The target was a DUF6221 family protein from Aquipuribacter hungaricus.

Target sequence: MVQRGASLPEQAGPGMVPLDRFVAARLDEDPVTSARERAEAEVKRHLLAAHARTRPFTVHRAGYEFALRVVAGIWADHPDYDPTWRP

The binder was a nanobody, starting from this sequence: EVQLVESGGGLVQAGESLRLSCAASGSLSSFAIIGWYRQPPGKQREGVAAISSNGFLEYAESVKGRFAISKANAKNTVYLQMNSLRPEDTAVYYCKVDDLDGTYWGQGTQVTVSS

Predicted starting complex, target first:
């Protein structure tokens, strides 16, 4: 019997996905139906971009990491959410 | 002001382990990062591992799975457990504190891994 696994959504499980990748994926999946929702998504995308520009091993990277952990809480029930991200 | 004291360096054979420690004195903010950089012979200083007070951990790709950083809860002391050491890990290892008011460095401790 041939499994059709290639057509199924990809899921990584807790702790398998980096925090920034998790947030980016959730933003890509969210339906945006209002101007307010679009603006909120853009704020979160700006935060992702700011995080990506920080240098490793700096207080700035750690600060944006903390901010992304807070944002990820919006999707704390998602199967890929890692509970160690909780602030 | 913050002062840093590293210890635990030395000469070991490839495949062996060492543990470095870094004790920071003075006041650190709740955002401070404590960690290690290293400077291999003839190369620029590079980040190795860091830990923040809010639990953020970061490792260089070259050490993931071999090195582990940890922090004592009640102290500004961090440990770097270095397992499966390789000759390319040979370097002077520097403790670093990166905080809101600036960056502080230790004096460095030599780690030499012979083949």
């Amino acid at each position: 019997m041939v499994q059709r696994g290639a057509s199924l959504p990809e899921q990584a499980g807790p702790g398998m996905v980096p925090l920034d990748r998790f947030v980016a994926a959730r933003l890509d999946e969210d339906p945006v139906t209002s101007a307010r929702e679009r603006a909120e998504a853009e704020v979160k995308r700006h935060l992702l971009a700011a995080h990506a520009r920080t240098r490793p091993f700096t207080v700035h990277r750690a600060g944006y990491e903390f901010a992304l952990r807070v944002v990820a809480g919006i999707w704390a029930d998602h199967p890929d959410y890692d509970p160690t991200w909780r602030p | 002001e913050v002062q840093l004291v590293e210890s635990g360096g030395g000469l070991v054979q490839a495949g062996e382990s060492l543990r470095l420690s870094c004790a920071a004195s003075g006041s650190l903010s709740s955002f401070a990062i404590i960690g290690w950089y290293r400077q291999p012979p003839g190369k620029q200083r590079e980040g190795v591992a860091a830990i923040s007070s809010n639990g953020f951990l970061e490792y260089a790709e070259s050490v993931k799975g071999r090195f582990a950083i940890s922090k004592a809860n009640a102290k500004n002391t961090v440990y770097l457990q270095m397992n499966s050491l390789r000759p390319e890990d040979t370097a002077v290892y520097y403790c670093k504190v990166d905080d809101l008011d600036g960056t502080y460095w230790g004096q460095g401790t030599q780690v030499t891994v012979s083949s």

The site on the target ran from a loop (P56, F57, T58) into a helical stretch (V59, R61, A62, E65, F66, R69). Numbering is sequential along each chain and follows no antibody scheme. All structures, and every verdict on stronger, weaker or unchanged binding, came from computation rather than experiment.

Initially, binder I33 in CDR1 and D98 in CDR3 lay against target T58 and V59, while framework Y37 met target F57. In CDR2, N54 and F56 rested on the target's helix, and E58 touched its loop and formed a salt bridge with its R61.

## Variant 1

Three binder mutations, S to R at position 52, F to V at position 56 and E to D at position 58, were predicted to weaken binding greatly. No reliable binding arrangement emerged. Shortening two contacting side chains while crowding arginine beside target A62 may have spoiled the fit.

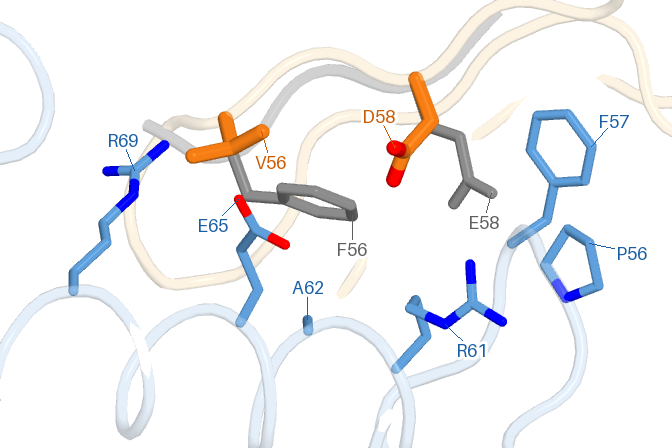
Binder mutations F56 to V and E58 to D are overlaid on the earlier pose near target F57 and R61, with old side chains gray, new ones orange and target residues blue. Here and below, any dashes link polar atoms that lie close in one sampled model; the text follows the consensus of the predictions, so the two can differ.

## Variant 2

Changing N to H at position 54 and D to G at position 99 strengthened predicted binding, and both were kept. Like asparagine, H54 touched target F66 and made a backbone hydrogen bond to target R69. G99 had no lasting contact, where aspartate had grazed target V59. Binder A32 now met that valine, but binder K96 and D98 lost hydrogen bonds to the target's backbone. These contacts did not clearly explain the gain.

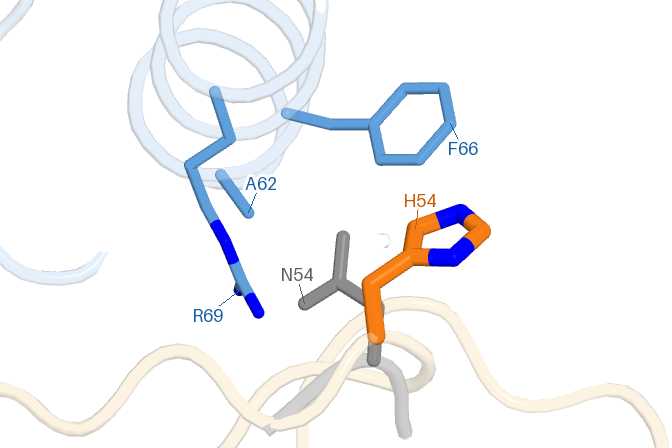
Binder N54 to H is shown beside target F66 and R69.

## Variant 3

A to V at position 50, F to I at position 56 and Y to F at position 59 were together predicted to strengthen binding, and were carried forward. V50 kept contact with target F57, which position 59 still only brushed. I56 reached target E65, F66 and R69, whereas phenylalanine had by then touched only E65. Binder I33 moved from target F57 to T58 and V59, and binder H54 lost its backbone hydrogen bond. Better nonpolar packing plausibly helped, though no single mutation could be credited.

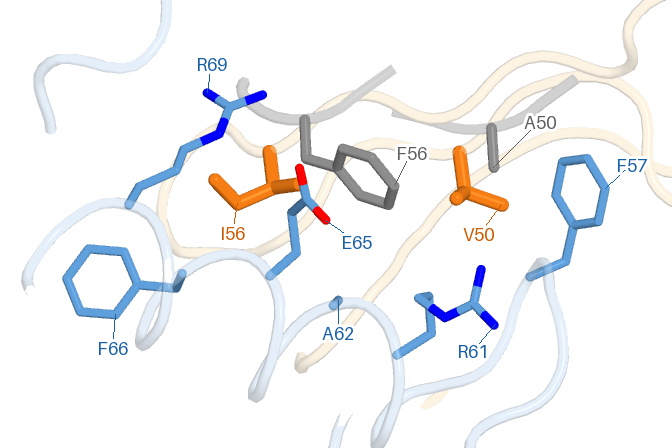
Binder A50 to V and F56 to I are shown with target F57, E65, F66 and R69.

## Variant 4

Predicted binding weakened with A to G at position 32 and S to D at position 52. Losing alanine's methyl group left little contact with target V59, while D52 pressed against target A62. Either the lost packing or a charge beside a nonpolar residue could have been responsible.

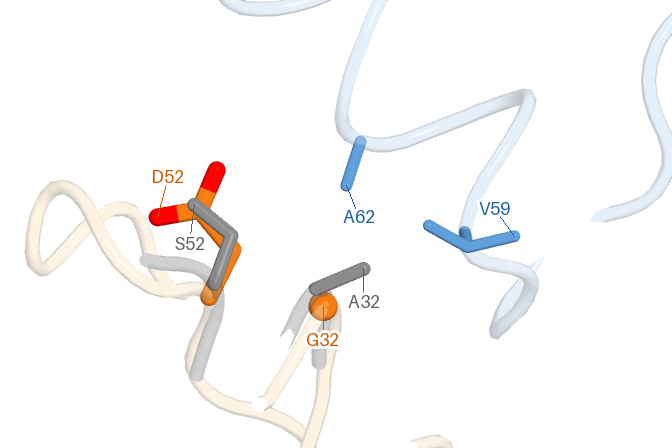
Binder A32 to G and S52 to D appear beside target V59 and A62.

## Variant 5

V to Y at position 50 with H to M at position 54 was expected to weaken binding severely. The old residues had touched target F57 and F66 respectively, and the variant could not be placed confidently. Tyrosine may have overfilled a space that accepted alanine and valine.

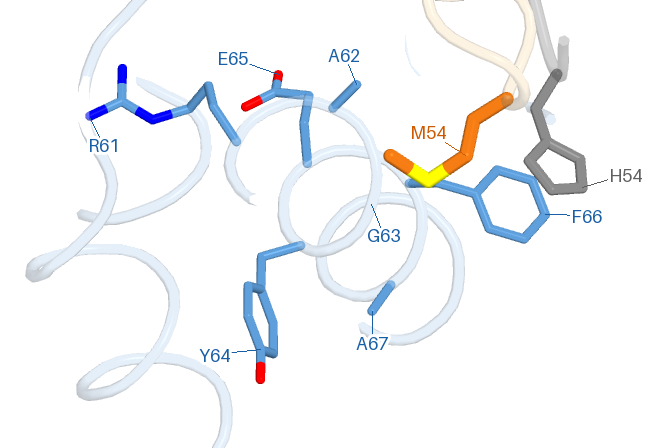
Binder H54 to M is overlaid on the earlier pose near target F66.

## Variant 6

A lone mutation, D to F at position 98, sharply weakened predicted binding. Aspartate had rested against target V59, but phenylalanine gave no dependable complex. A nonpolar neighbour apparently did not guarantee room for a ring, though losing the charge could also have mattered.

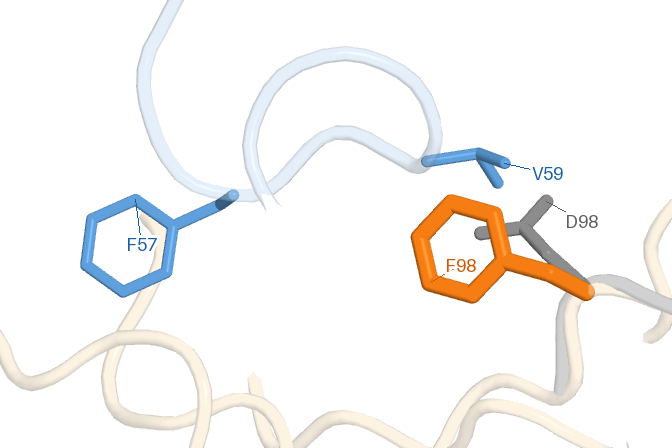
Binder D98 to F is overlaid on the earlier pose near target F57 and V59.

## Variant 7

Pairing I to L at position 56 with E to D at position 58 was predicted to weaken binding greatly. I56 had covered the target's helix and E58 had hydrogen-bonded to the backbone of target F57, but the new contacts were uncertain. Even conservative mutations alter branching and reach, which may have mattered here.

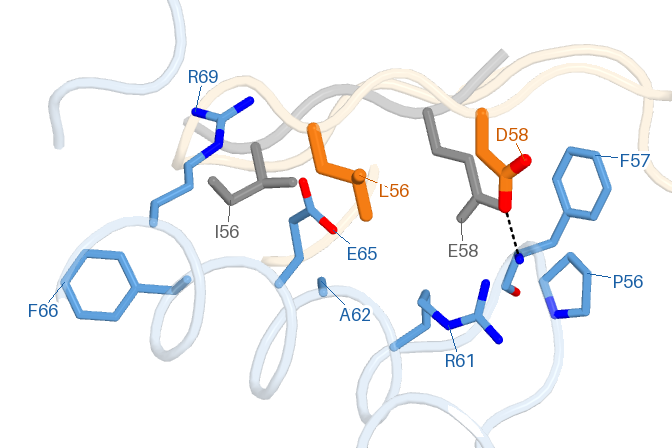
Binder I56 to L and E58 to D appear with target F57, R61 and F66.

## Variant 8

I to W at position 33, E to K at position 58 and D to E at position 98 left computed binding far weaker. The old residues had together covered target P56 through V59, and no convincing pose remained. Added bulk and a reversed charge were both plausible causes.

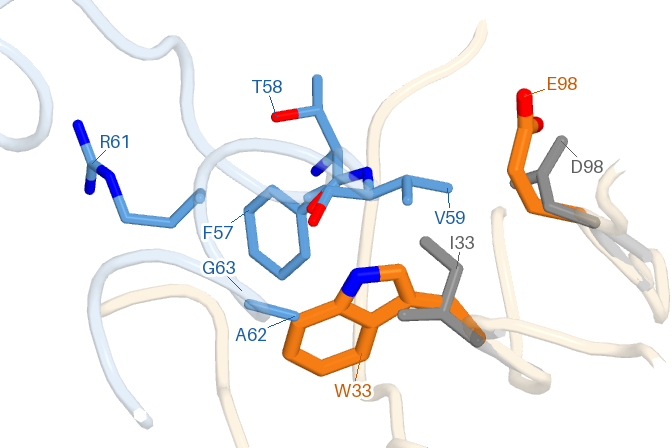
Binder I33 to W and D98 to E are overlaid on the earlier pose near target T58 and V59.

## Variant 9

With E to K at position 58 and F to Y at position 59, binding was predicted to weaken drastically. The binder found no reliable placement. Since tyrosine had been tolerated at position 59 earlier, suspicion fell on lysine, whose positive charge would sit near target R61.

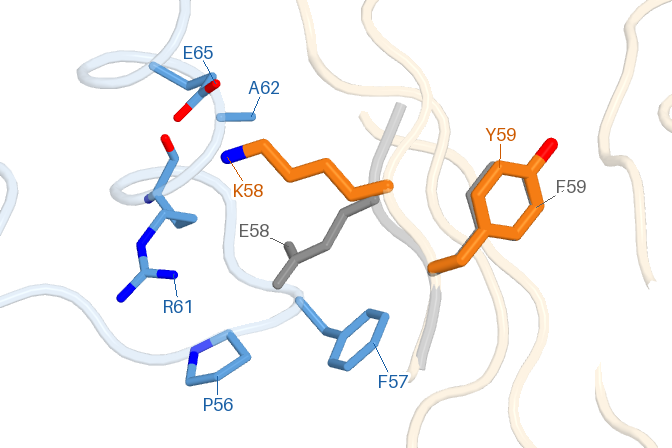
Binder E58 to K and F59 to Y are overlaid on the earlier pose near target F57 and R61.

## Variant 10

On its own, E to Q at position 58 greatly weakened predicted binding. Glutamine kept the hydrogen bond to the backbone of target F57 and touched target R61, but lost target P56. Because the two side chains are nearly the same size, this suggested that the negative charge mattered, and that the hydrogen bond alone was insufficient.

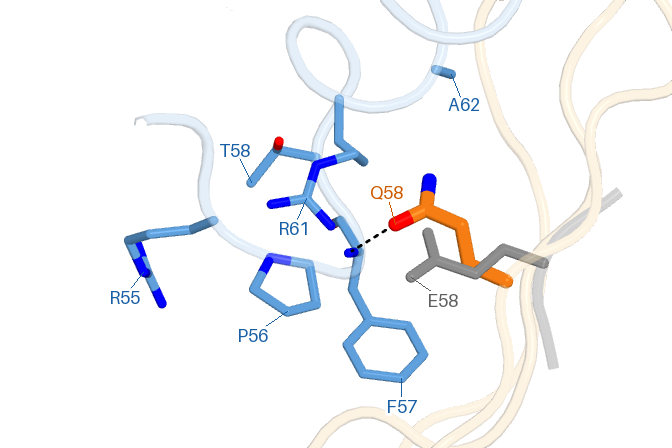
Binder E58 to Q is shown among target P56, F57 and R61.

## Variant 11

S to I at position 52 plus E to I at position 58 was computed to weaken binding severely. No trustworthy pose was found. Isoleucine could not supply glutamate's charge or side-chain hydrogen bond, and at position 52 it may have crowded target A62, which serine had only skimmed.

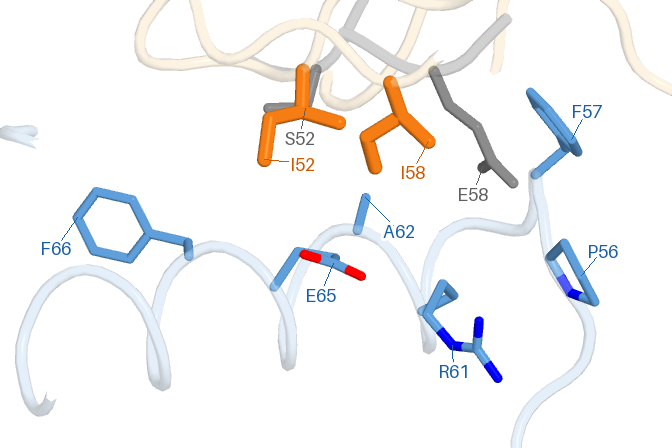
Binder S52 to I and E58 to I appear near target F57, R61 and A62.

## Variant 12

Predicted binding fell steeply after H to S at position 54, I to F at position 56 and E to R at position 58. The new contacts could not be established. Serine offered target F66 less surface than histidine had, and arginine may have repelled target R61.

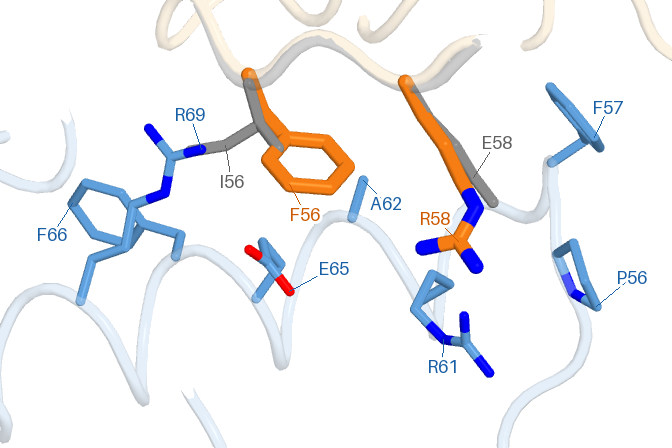
Binder I56 to F and E58 to R are overlaid on the earlier pose near target R61 and F66.

## Variant 13

I to V at position 56 and E to D at position 58 were predicted to weaken binding. D58 preserved glutamate's loop contacts, V56 traded target R69 for A62, and binder Y37 lost target F57. The setback was smaller than in variant 7, suggesting that, alongside D58, valine's isoleucine-like branching suited the helix better than leucine did.

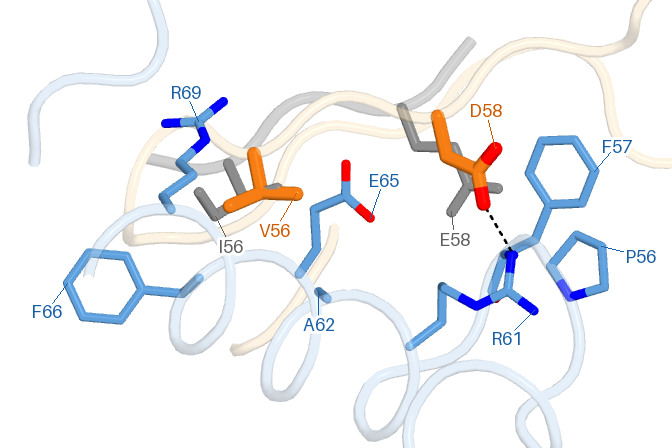
Binder I56 to V and E58 to D are shown with target F57, A62 and R69.

## Variant 14

Combining I to M at position 56, E to L at position 58 and F to R at position 59 made modelled binding much weaker. Earlier contacts with the target's loop and helix gave way to an uncertain pose. Losing glutamate was a likely contributor, although the mutations could not be separated.

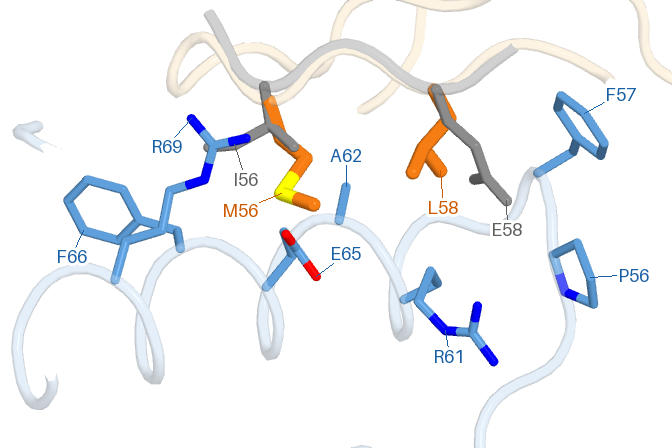
Binder I56 to M and E58 to L are overlaid on the earlier pose near target F57 and E65.

## Variant 15

E to I at position 58 with F to M at position 59 was expected to weaken binding greatly. I58 touched target F57, R61 and A62, but gave up target P56 and the backbone hydrogen bond. Binder M59 stayed peripheral, and binder D98 lost target V59. Nonpolar contact seemed a poor substitute for glutamate's polar interactions.

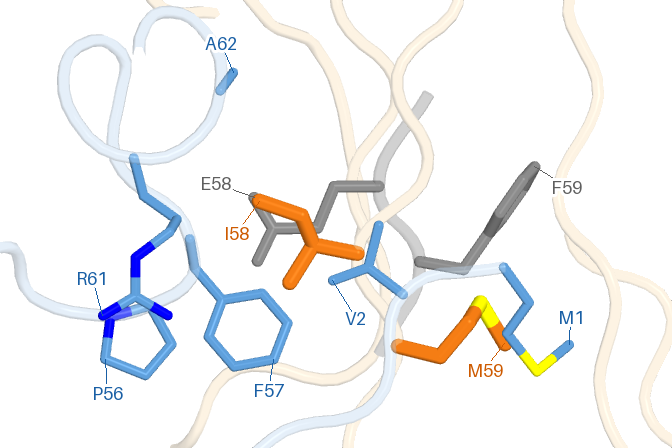
Binder E58 to I and F59 to M appear beside target P56, F57 and R61.

## Variant 16

I to L at position 33 was predicted to strengthen binding, and this variant became the best design so far. Leucine touched target T58 and V59 just as isoleucine had, while binder I56 gained target A62. Moving the branch one carbon outward may have let the surfaces settle together more closely.

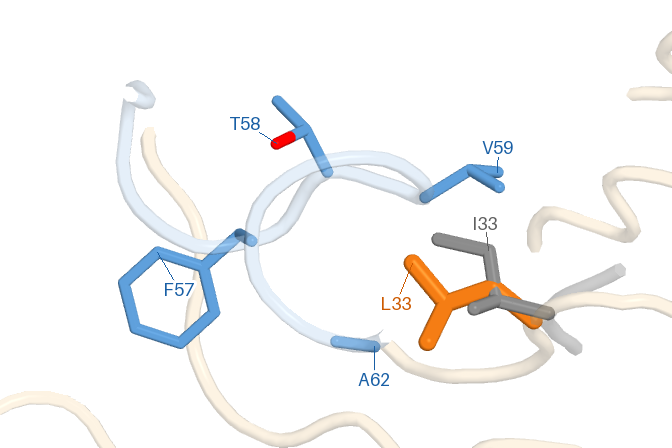
Binder I33 to L is shown against target T58 and V59.

## Variant 17

L to Y at position 33 and G to H at position 55 sharply weakened predicted binding. Y33 hydrogen-bonded to the backbone of target F57 and T58 and packed more widely, while H55 made no lasting contact. However, the binder shifted and its A32 lost target V59. The ring may have won local contacts at the expense of the overall fit.

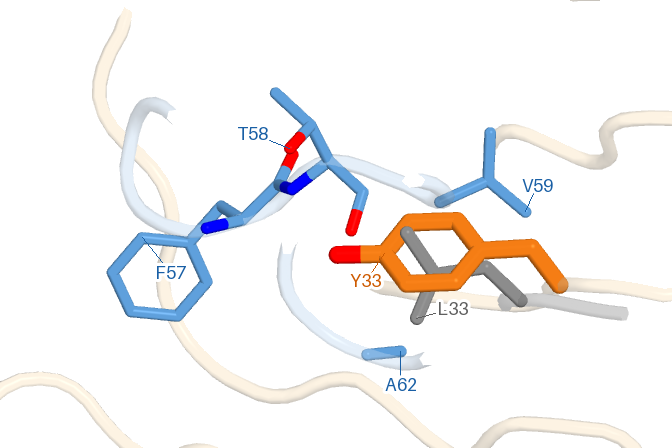
Binder L33 to Y appears among target F57, T58, V59 and A62.

## Variant 18

G to S at position 55 left predicted binding essentially unchanged and was not kept. Neither residue steadily engaged the target. The salt bridge from binder E58 to target R61, present in the best design so far, disappeared, so that pairing alone probably did not explain glutamate's value.

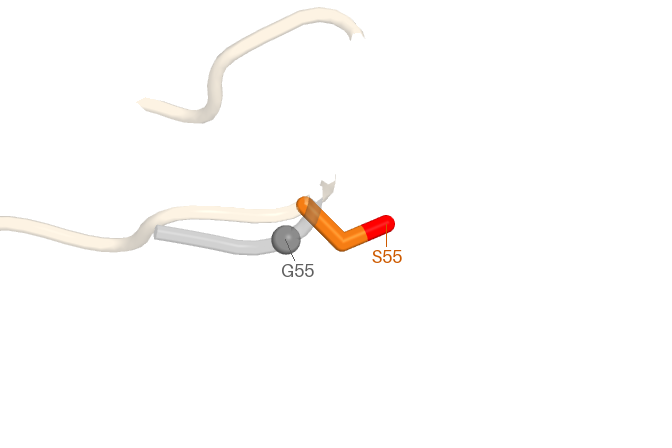
Binder G55 to S is shown with no target residue close enough to draw.

## Variant 19

Tested alone, E to I at position 58 was predicted to weaken binding greatly. Isoleucine lay against target F57, R61 and A62, but the salt bridge, backbone hydrogen bond and contact with target P56 were gone. This mutation could therefore have accounted for variant 15 by itself.

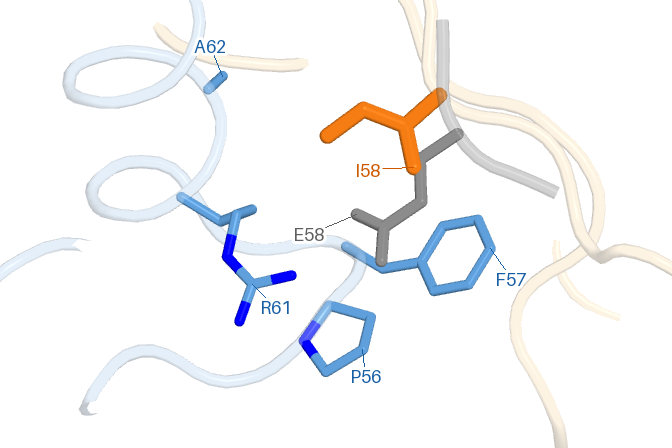
Binder E58 to I is shown with target P56, F57, R61 and A62.

## The final design

Variant 16 was the best overall, with far stronger predicted binding than the start and a moderately confident modelled interface. It carried I to L at position 33, A to V at position 50, N to H at position 54, F to I at position 56, Y to F at position 59 and D to G at position 99.

Final sequence: EVQLVESGGGLVQAGESLRLSCAASGSLSSFALIGWYRQPPGKQREGVAVISSHGILEFAESVKGRFAISKANAKNTVYLQMNSLRPEDTAVYYCKVDGLDGTYWGQGTQVTVSS

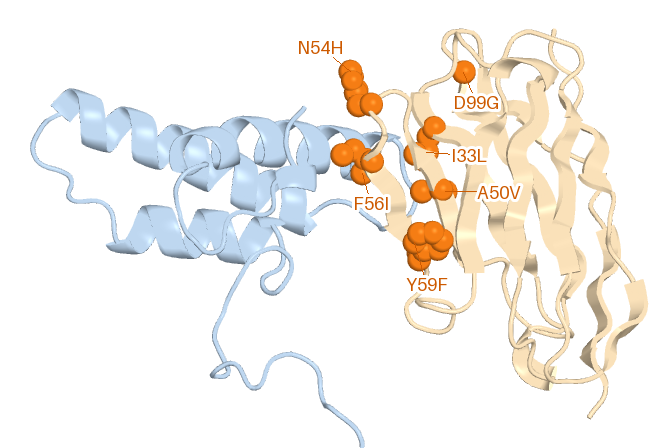
The final complex is shown with the target pale blue, the binder pale orange and the mutated side chains as orange spheres.

## What this target wants

The predictions favored glutamate at binder position 58, combining reach, negative charge near target R61 and a hydrogen bond to the backbone of target F57. Every variant replacing it fared worse.

Around it, they favored medium-sized aliphatic side chains: L33 against target T58 and V59, V50 against target F57, and I56 along the target's helix. Of these, only leucine's benefit was isolated. Binder Y37 on target F57, binder H54 on target F66, and binder A32 and D98 on target V59 completed the interface.

They disfavored phenylalanine at binder position 98 and, in combination with other mutations, large rings at 33 or 50, glycine at 32 and larger replacements for serine at 52.